Student: The target is a bacterial DUF86 domain-containing protein, possibly just one domain of it: MYFVNREEIDNLLIYVEELIPELQQAGMETTTERLALERATHMSVEVMIDVGNKMIDGFIMRDPGSYHDIIDILMDEKVLPYEEENQYKRIIDMRKAVVREYTTVSHERLLSEWNECLGSLRQFPERIRHYLNAELGSVSAFTKE

The starting design is an 84-residue minibinder: GREELLRRIAETKDRIEKTIEFHEDNEIAAAQVVAEARESGGGPEEVAYYAREYGYIQRRIAAMIILLPQHQAELARLERELAS

Here is the predicted structure of the unmutated complex.
């Protein structure tokens, strides 16, 4: 039996959808711009991780051994396309810079990574919603029948 | 050959590092769930929510406890092969 709280997932997806324009328009000239870039990066990565874990747990997928493994599991389950493995893992890799190495963050590097990977983040909410919609007509842990 | 073996060693070391990082973060998350549960007032829905969240984190920690020695053993095997 699946136990998936779709409302929690949707709230996270809505939140990251609000961050995407900020990442697309991000600059690094002012302290305020650099802090906004760091926060939007951190929160976007956290949303991907949180949604990934909720999908894995709720659909009883295999347990992850790393942040990268969350992406591998979602690709194996056909939630995310293998063709974008590199992009999703590069998004995950930014976590270390903004969480563990925040005193030495290269904002030029963050902008460069988002220039190449933002497309994958933009598609992530739709890919999650598509999977959830495909599975809703079966027996699940959702509160409705 | 030797170049491929060195690549596999580097990849295995990276996998070990990433597994350790994930483990450390999940230990912190487990502690945070306990702290939040203690501050929540302890209603039945809150107890069920935090118990479920804690259970998911503990499953991930258990997976990493199994995986880390496997990665370490693979690294040791590759390093022995390089030395031979």
């Amino acid at each position: 039996m699946y136990f998936v709280n779709r409302e929690e997932i949707d709230n996270l997806l809505i939140y990251v959808e609000e961050l995407i324009p900020e990442l697309q328009q991000a600059g690094m000239e002012t302290t305020t711009e650099r802090l906004a870039l760091e926060r939007a990066t951190h929160m976007s990565v956290e949303v991907m991780i949180d949604v990934g874990n909720k999908m894995i747990d709720g659909f009883i997928m295999r347990d992850p051994g790393s942040y990268h493994d969350i992406i591998d599991i979602l690709m194996d389950e056909k939630v995310l396309p293998y063709e974008e493995e590199n992009q999703y893992k590069r998004i995950i890799d930014m976590r270390k810079a903004v969480v563990r190495e925040y005193t030495t963050v290269s904002h030029e590097r963050l902008l460069s990574e988002w220039n190449e990977c933002l497309g994958s983040l933009r598609q992530f909410p739709e890919r999650i919603r598509h999977y959830l919609n495909a599975e809703l007509g079966s027996v699940s842990a959702f509160t409705k029948e | 050959g030797r170049e491929e073996l060195l690549r596999r060693i580097a990849e295995t070391k990276d996998r070990i590092e990433k597994t350790i990082e994930f483990h450390e973060d999940n230990e912190i998350a487990a502690a945070q769930v306990v702290a939040e549960a203690r501050e929540s007032g302890g209603g039945p829905e809150e107890v069920a929510y935090y118990a479920r969240e804690y259970g998911y984190i503990q499953r991930r920690i258990a997976a990493m406890i199994i995986l880390l020695p496997q990665h370490q053993a693979e690294l040791a095997r590759l390093e022995r092969e390089l030395a031979s």

Where on the target does it sit?

Tutor: Two binder helices cover the target loop from Asp63 to Ser66 and the helices around it. The first reaches target Tyr67, His68 and a basic patch of Arg95, Lys96 and Arg100, while the second faces target Phe3, Asn53, Asp57 and the loop. All structures and binding changes here are computational predictions, not observations.

Student: With that design as the baseline, what does E21R do?

Tutor: The modelled interaction gets much weaker. Glu21, on the binder's first helix, lies against target Arg100, and with arginine there the binder cannot be placed reliably. Repulsion from the basic patch is a plausible cause. The edit is dropped.

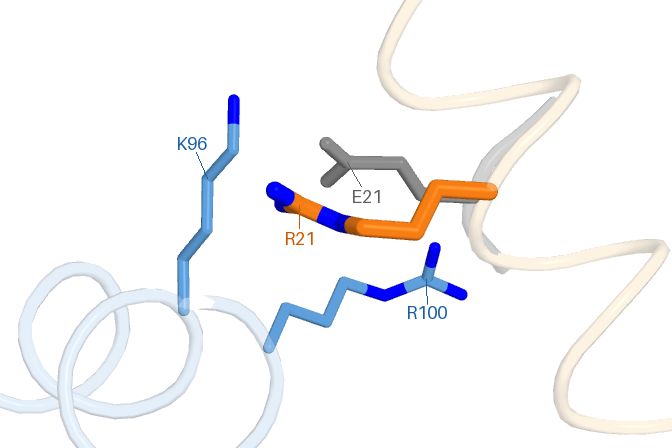
E21R laid onto the earlier design's pose near target Lys96 and Arg100, with the old side chain gray, the new one orange and target residues blue. Here and below, any dashes link polar atoms that lie close in one sampled model; the text counts only contacts that most of the models share.

Student: What about K18D, on the same helix?

Tutor: It is predicted to be beneficial and joins the baseline. Lysine simply rests against target His68. Aspartate touches target Tyr67 and His68 and hydrogen-bonds to their backbone and to Ser66. A short carboxylate probably suits the backbone amides exposed where that target helix begins.

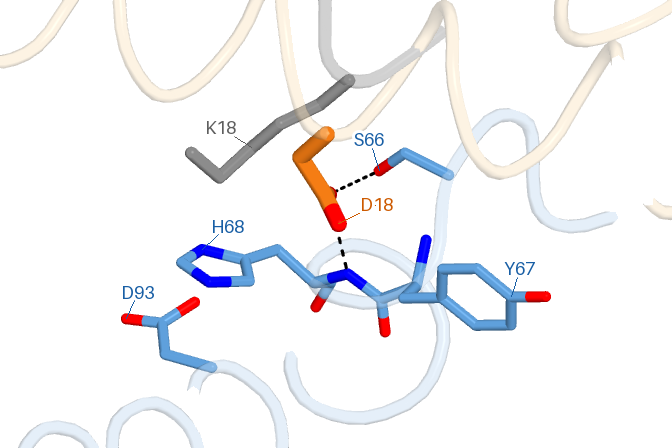
K18D with target Ser66, Tyr67, His68 and Asp93.

Student: How does F22L fare?

Tutor: It is predicted to be strongly deleterious, so the binder keeps Phe22. This first-helix ring spreads over target Pro64, Gly65, Ser66 and Tyr67, whereas the leucine variant has no dependable placement. A smaller, branched side chain presumably cannot cover that surface as a flat ring does.

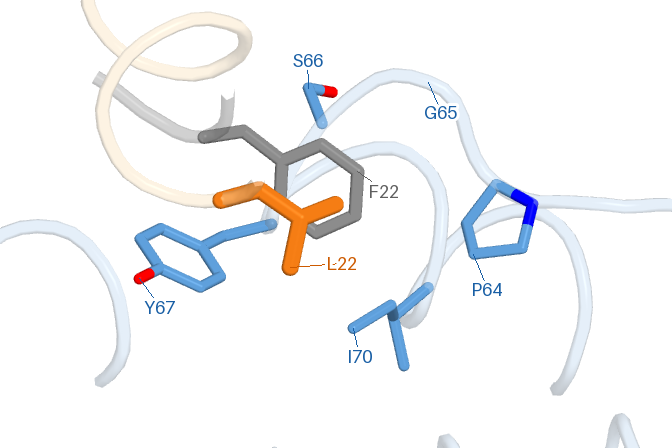
F22L with target Pro64, Gly65, Ser66, Tyr67 and Ile70.

Student: And R59G, on the second helix?

Tutor: The modelled interaction gets stronger, and the edit carries forward. Arginine forms a salt bridge with target Asp63, which glycine hardly reaches, so the contacts do not explain the gain.

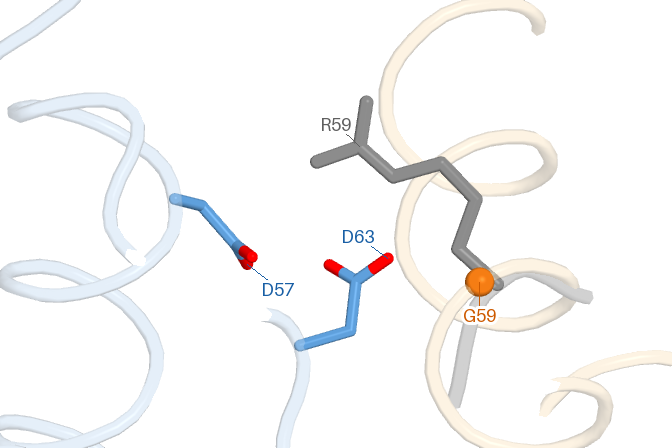
R59G with target Asp57 and Asp63.

Student: What happens with E21K?

Tutor: This step weakens the modelled interaction and is set aside. Lysine lies against target Arg100 much as glutamate does, but reverses the charge. As with arginine, a positive group seems ill suited to the basic patch.

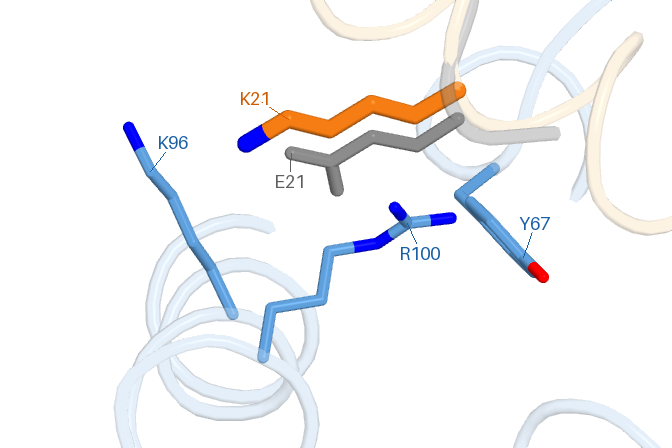
E21K with target Tyr67, Lys96 and Arg100.

Student: What does D25L do?

Tutor: It is predicted to be deleterious, so Asp25 stays on the binder's first helix. Its carboxylate hydrogen-bonds to target Tyr67 and forms salt bridges with Arg95 and Arg100. Leucine can do neither, and only grazes Tyr67 and Arg95. Binder Asp18 also loses its hydrogen bonds, and new salt bridges elsewhere apparently fail to compensate.

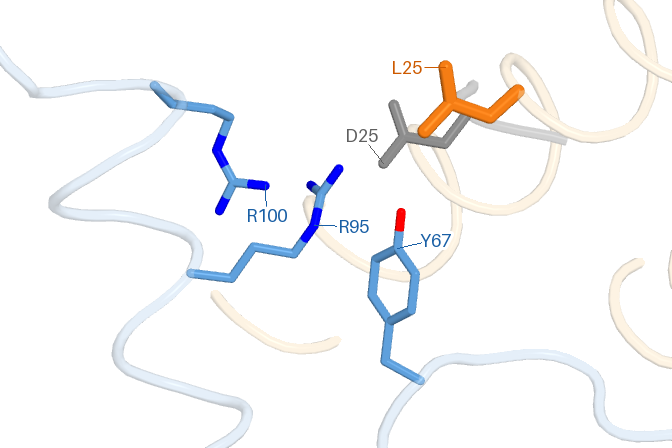
D25L with target Tyr67, Arg95 and Arg100.

Student: How about E17V/F22Y together?

Tutor: The modelled interaction gets weaker, and neither edit is kept. Valine gives up binder Glu17's salt bridge with target Lys96. Tyrosine preserves the ring's contacts, reaches target Ile70 and hydrogen-bonds to target Asn53. The lost salt bridge may be the cost, or the added hydroxyl may be awkward to bury, but this step cannot separate the two.

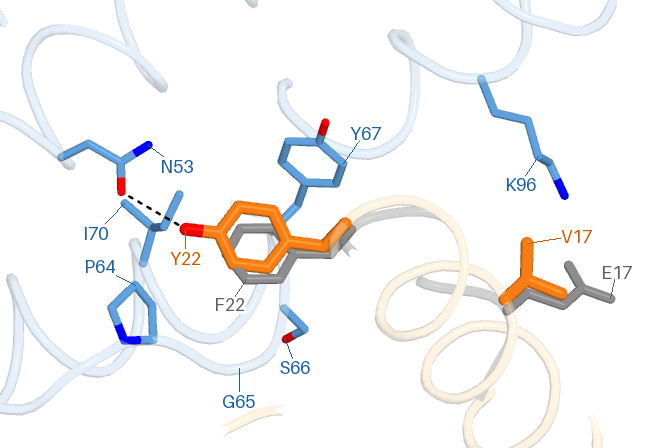
E17V/F22Y with target Asn53, Pro64, Gly65, Ser66, Tyr67, Ile70 and Lys96.

Student: And D14N/E21Y?

Tutor: The pair is predicted to be beneficial, and both first-helix edits enter the baseline. Binder Asp14 has no lasting target contact, while asparagine hydrogen-bonds to target Asp93, plausibly because a neutral amide approaches an acid more easily. Binder Tyr21 lies against target Lys96 as well as Arg100, which glutamate already touches. Binder Thr19 and Leu67 also gain contacts with target Ser66 and Asp69, respectively. Neither edit can take the credit alone.

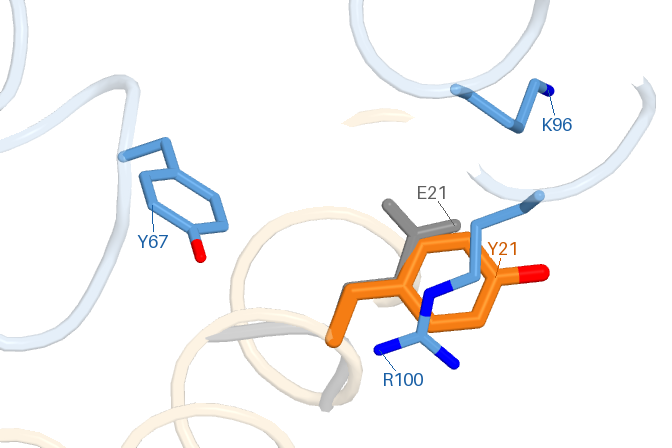
E21Y with target Tyr67, Lys96 and Arg100.

Student: What if G59R puts the arginine back?

Tutor: That is predicted to be neutral, so the binder retains Gly59. Arginine touches target Asp63 again, now without the salt bridge. Glycine's earlier advantage may therefore depend on the surrounding sequence.

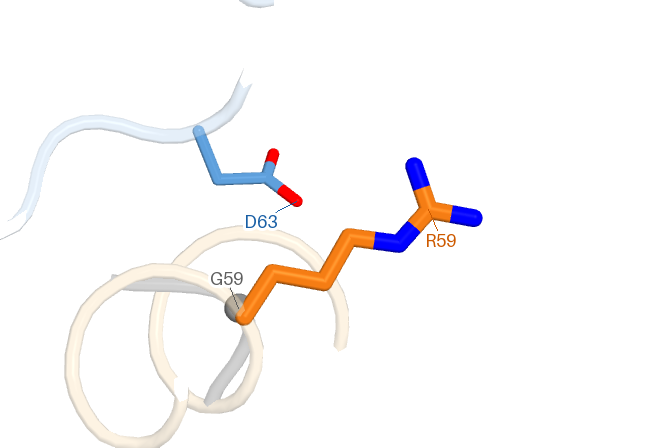
G59R with target Asp63.

Student: What comes of M64S?

Tutor: A stronger modelled interaction, and a new baseline. On the second helix, methionine and serine both sit against target Gly65, and the recently gained contacts of binder Thr19 and Leu67 disappear. A small side chain might fit more comfortably against the loop backbone, though the contacts give no clear reason.

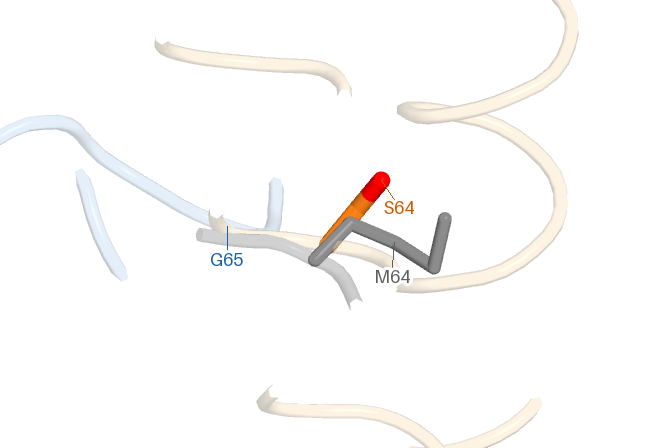
M64S with target Gly65.

Student: How does Y21D/Y56F compare?

Tutor: The modelled interaction is about the same, and the baseline stands. Aspartate trades tyrosine's contact with target Lys96 for a salt bridge with Arg100. On the second helix, phenylalanine meets target Asp57 just as binder Tyr56 does, which suggests the hydroxyl is dispensable.

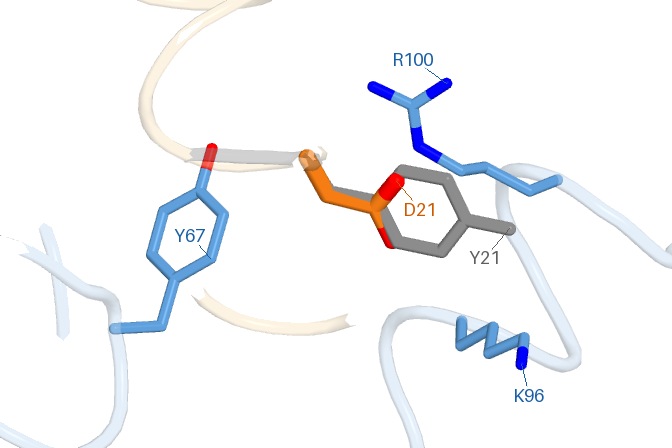
Y21D with target Tyr67, Lys96 and Arg100.

Student: And L67T?

Tutor: It is predicted to be neutral and is not adopted. Binder Leu67, on the second helix, rests on target Gly65, while the shorter threonine only brushes it. That contact seems to contribute little.

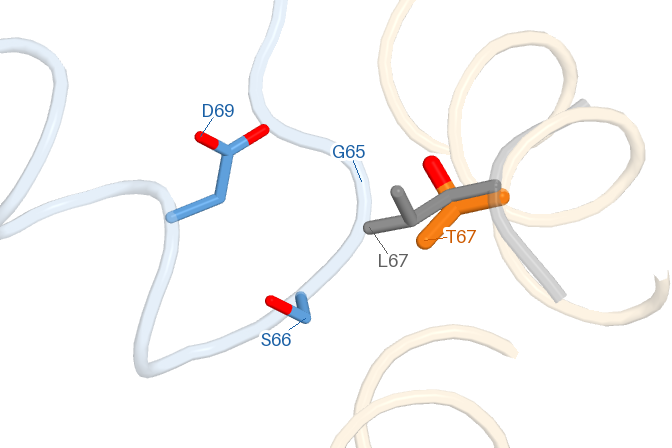
L67T with target Gly65, Ser66 and Asp69.

Student: What about E24S?

Tutor: The modelled interaction hardly changes, and Glu24 remains on the binder's first helix. Serine loses the salt bridge with target Arg100, perhaps cheaply because binder Asp25 also pairs with that arginine.

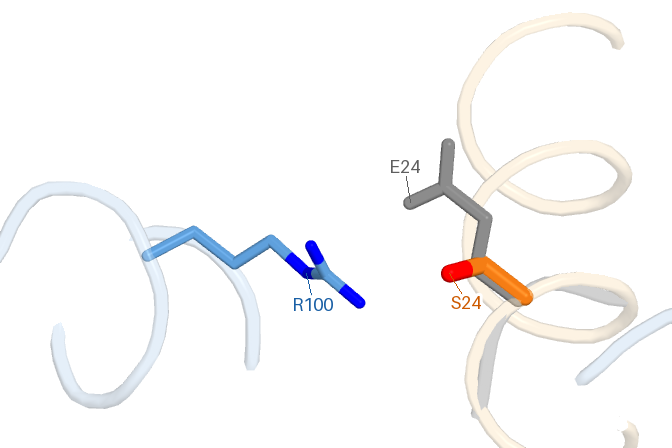
E24S with target Arg100.

Student: What does Y21D/Q58R do?

Tutor: This step is predicted to be neutral, so neither edit carries forward. Aspartate again pairs with target Arg100 and gives up the contact with Lys96. Binder position 58, on the second helix, makes no persistent target contact as either glutamine or arginine.

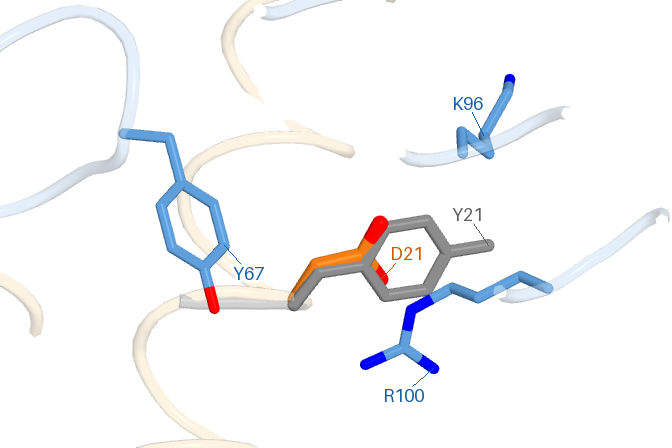
Y21D with target Tyr67, Lys96 and Arg100.

Student: And Y21D by itself?

Tutor: It leaves the modelled interaction essentially unchanged, and the binder keeps Tyr21. A salt bridge with target Arg100 appears to be worth about as much as a ring lying along Lys96 and Arg100. This also suggests that Y56F and Q58R have little effect of their own.

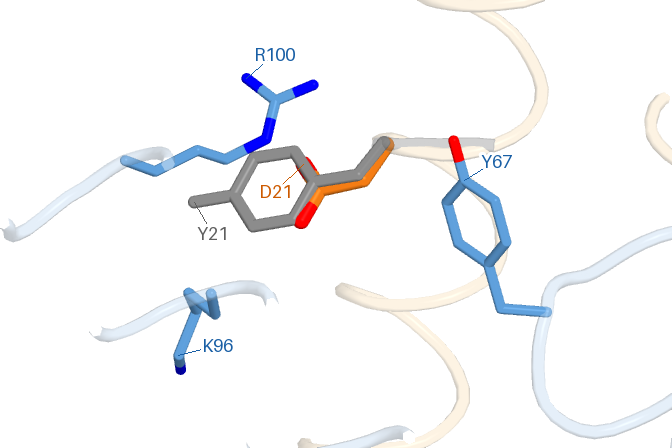
Y21D with target Tyr67, Lys96 and Arg100.

Student: How does E17D fare?

Tutor: It is predicted to be neutral, and the baseline holds. The shorter acid loses some packing against target Lys96 but keeps the salt bridge, and no longer sits close to the like charge of target Glu101. Binder Asn14 gains a hydrogen bond to that same lysine. Either acid seems to serve.

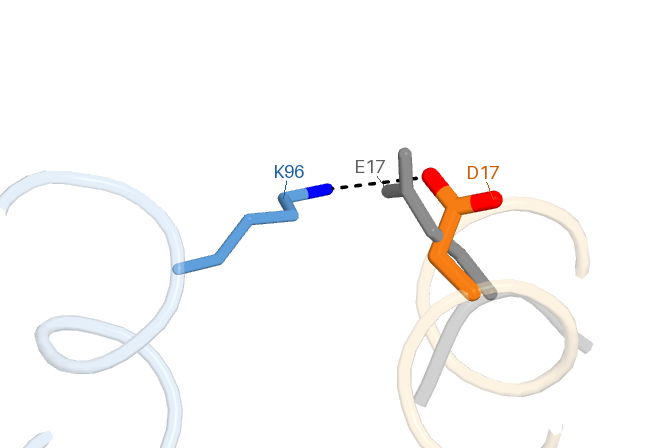
E17D with target Lys96.

Student: Which design comes out best overall?

Tutor: The one carrying D14N/K18D/E21Y/R59G/M64S, whose modelled interaction is much stronger than the starting design's: GREELLRRIAETKNRIEDTIYFHEDNEIAAAQVVAEARESGGGPEEVAYYAREYGYIQGRIAASIILLPQHQAELARLERELAS

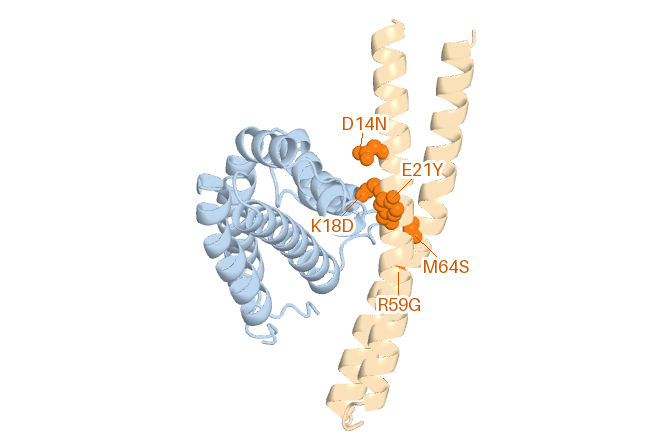
The final complex, with the target pale blue, the binder pale orange and side chains that differ from the start as orange spheres.

Student: So what does this target want from a binder?

Tutor: The predictions favor a first helix with phenylalanine at 22 covering the target loop, flanked by two aspartates. Binder Asp18 hydrogen-bonds to target Ser66 and the neighboring backbone, and binder Asp25 engages target Tyr67, Arg95 and Arg100. Tyrosine and aspartate do about equally well at binder position 21, as does either acid at 17. Asparagine at 14, facing target Asp93, is favored as part of a paired edit.

On the second helix, the predictions favor serine over methionine at 64 and show no need for arginine at 59. Binder Arg52 touches target Phe3, and binder Arg60 pairs with target Asp57, but their importance is untested. Binder positions 24, 56, 58 and 67 tolerate the substitutions tried.

The changes to avoid, going by the predictions, are a positive charge at binder position 21, leucine in place of the ring at 22 or the acid at 25, and the combination E17V/F22Y.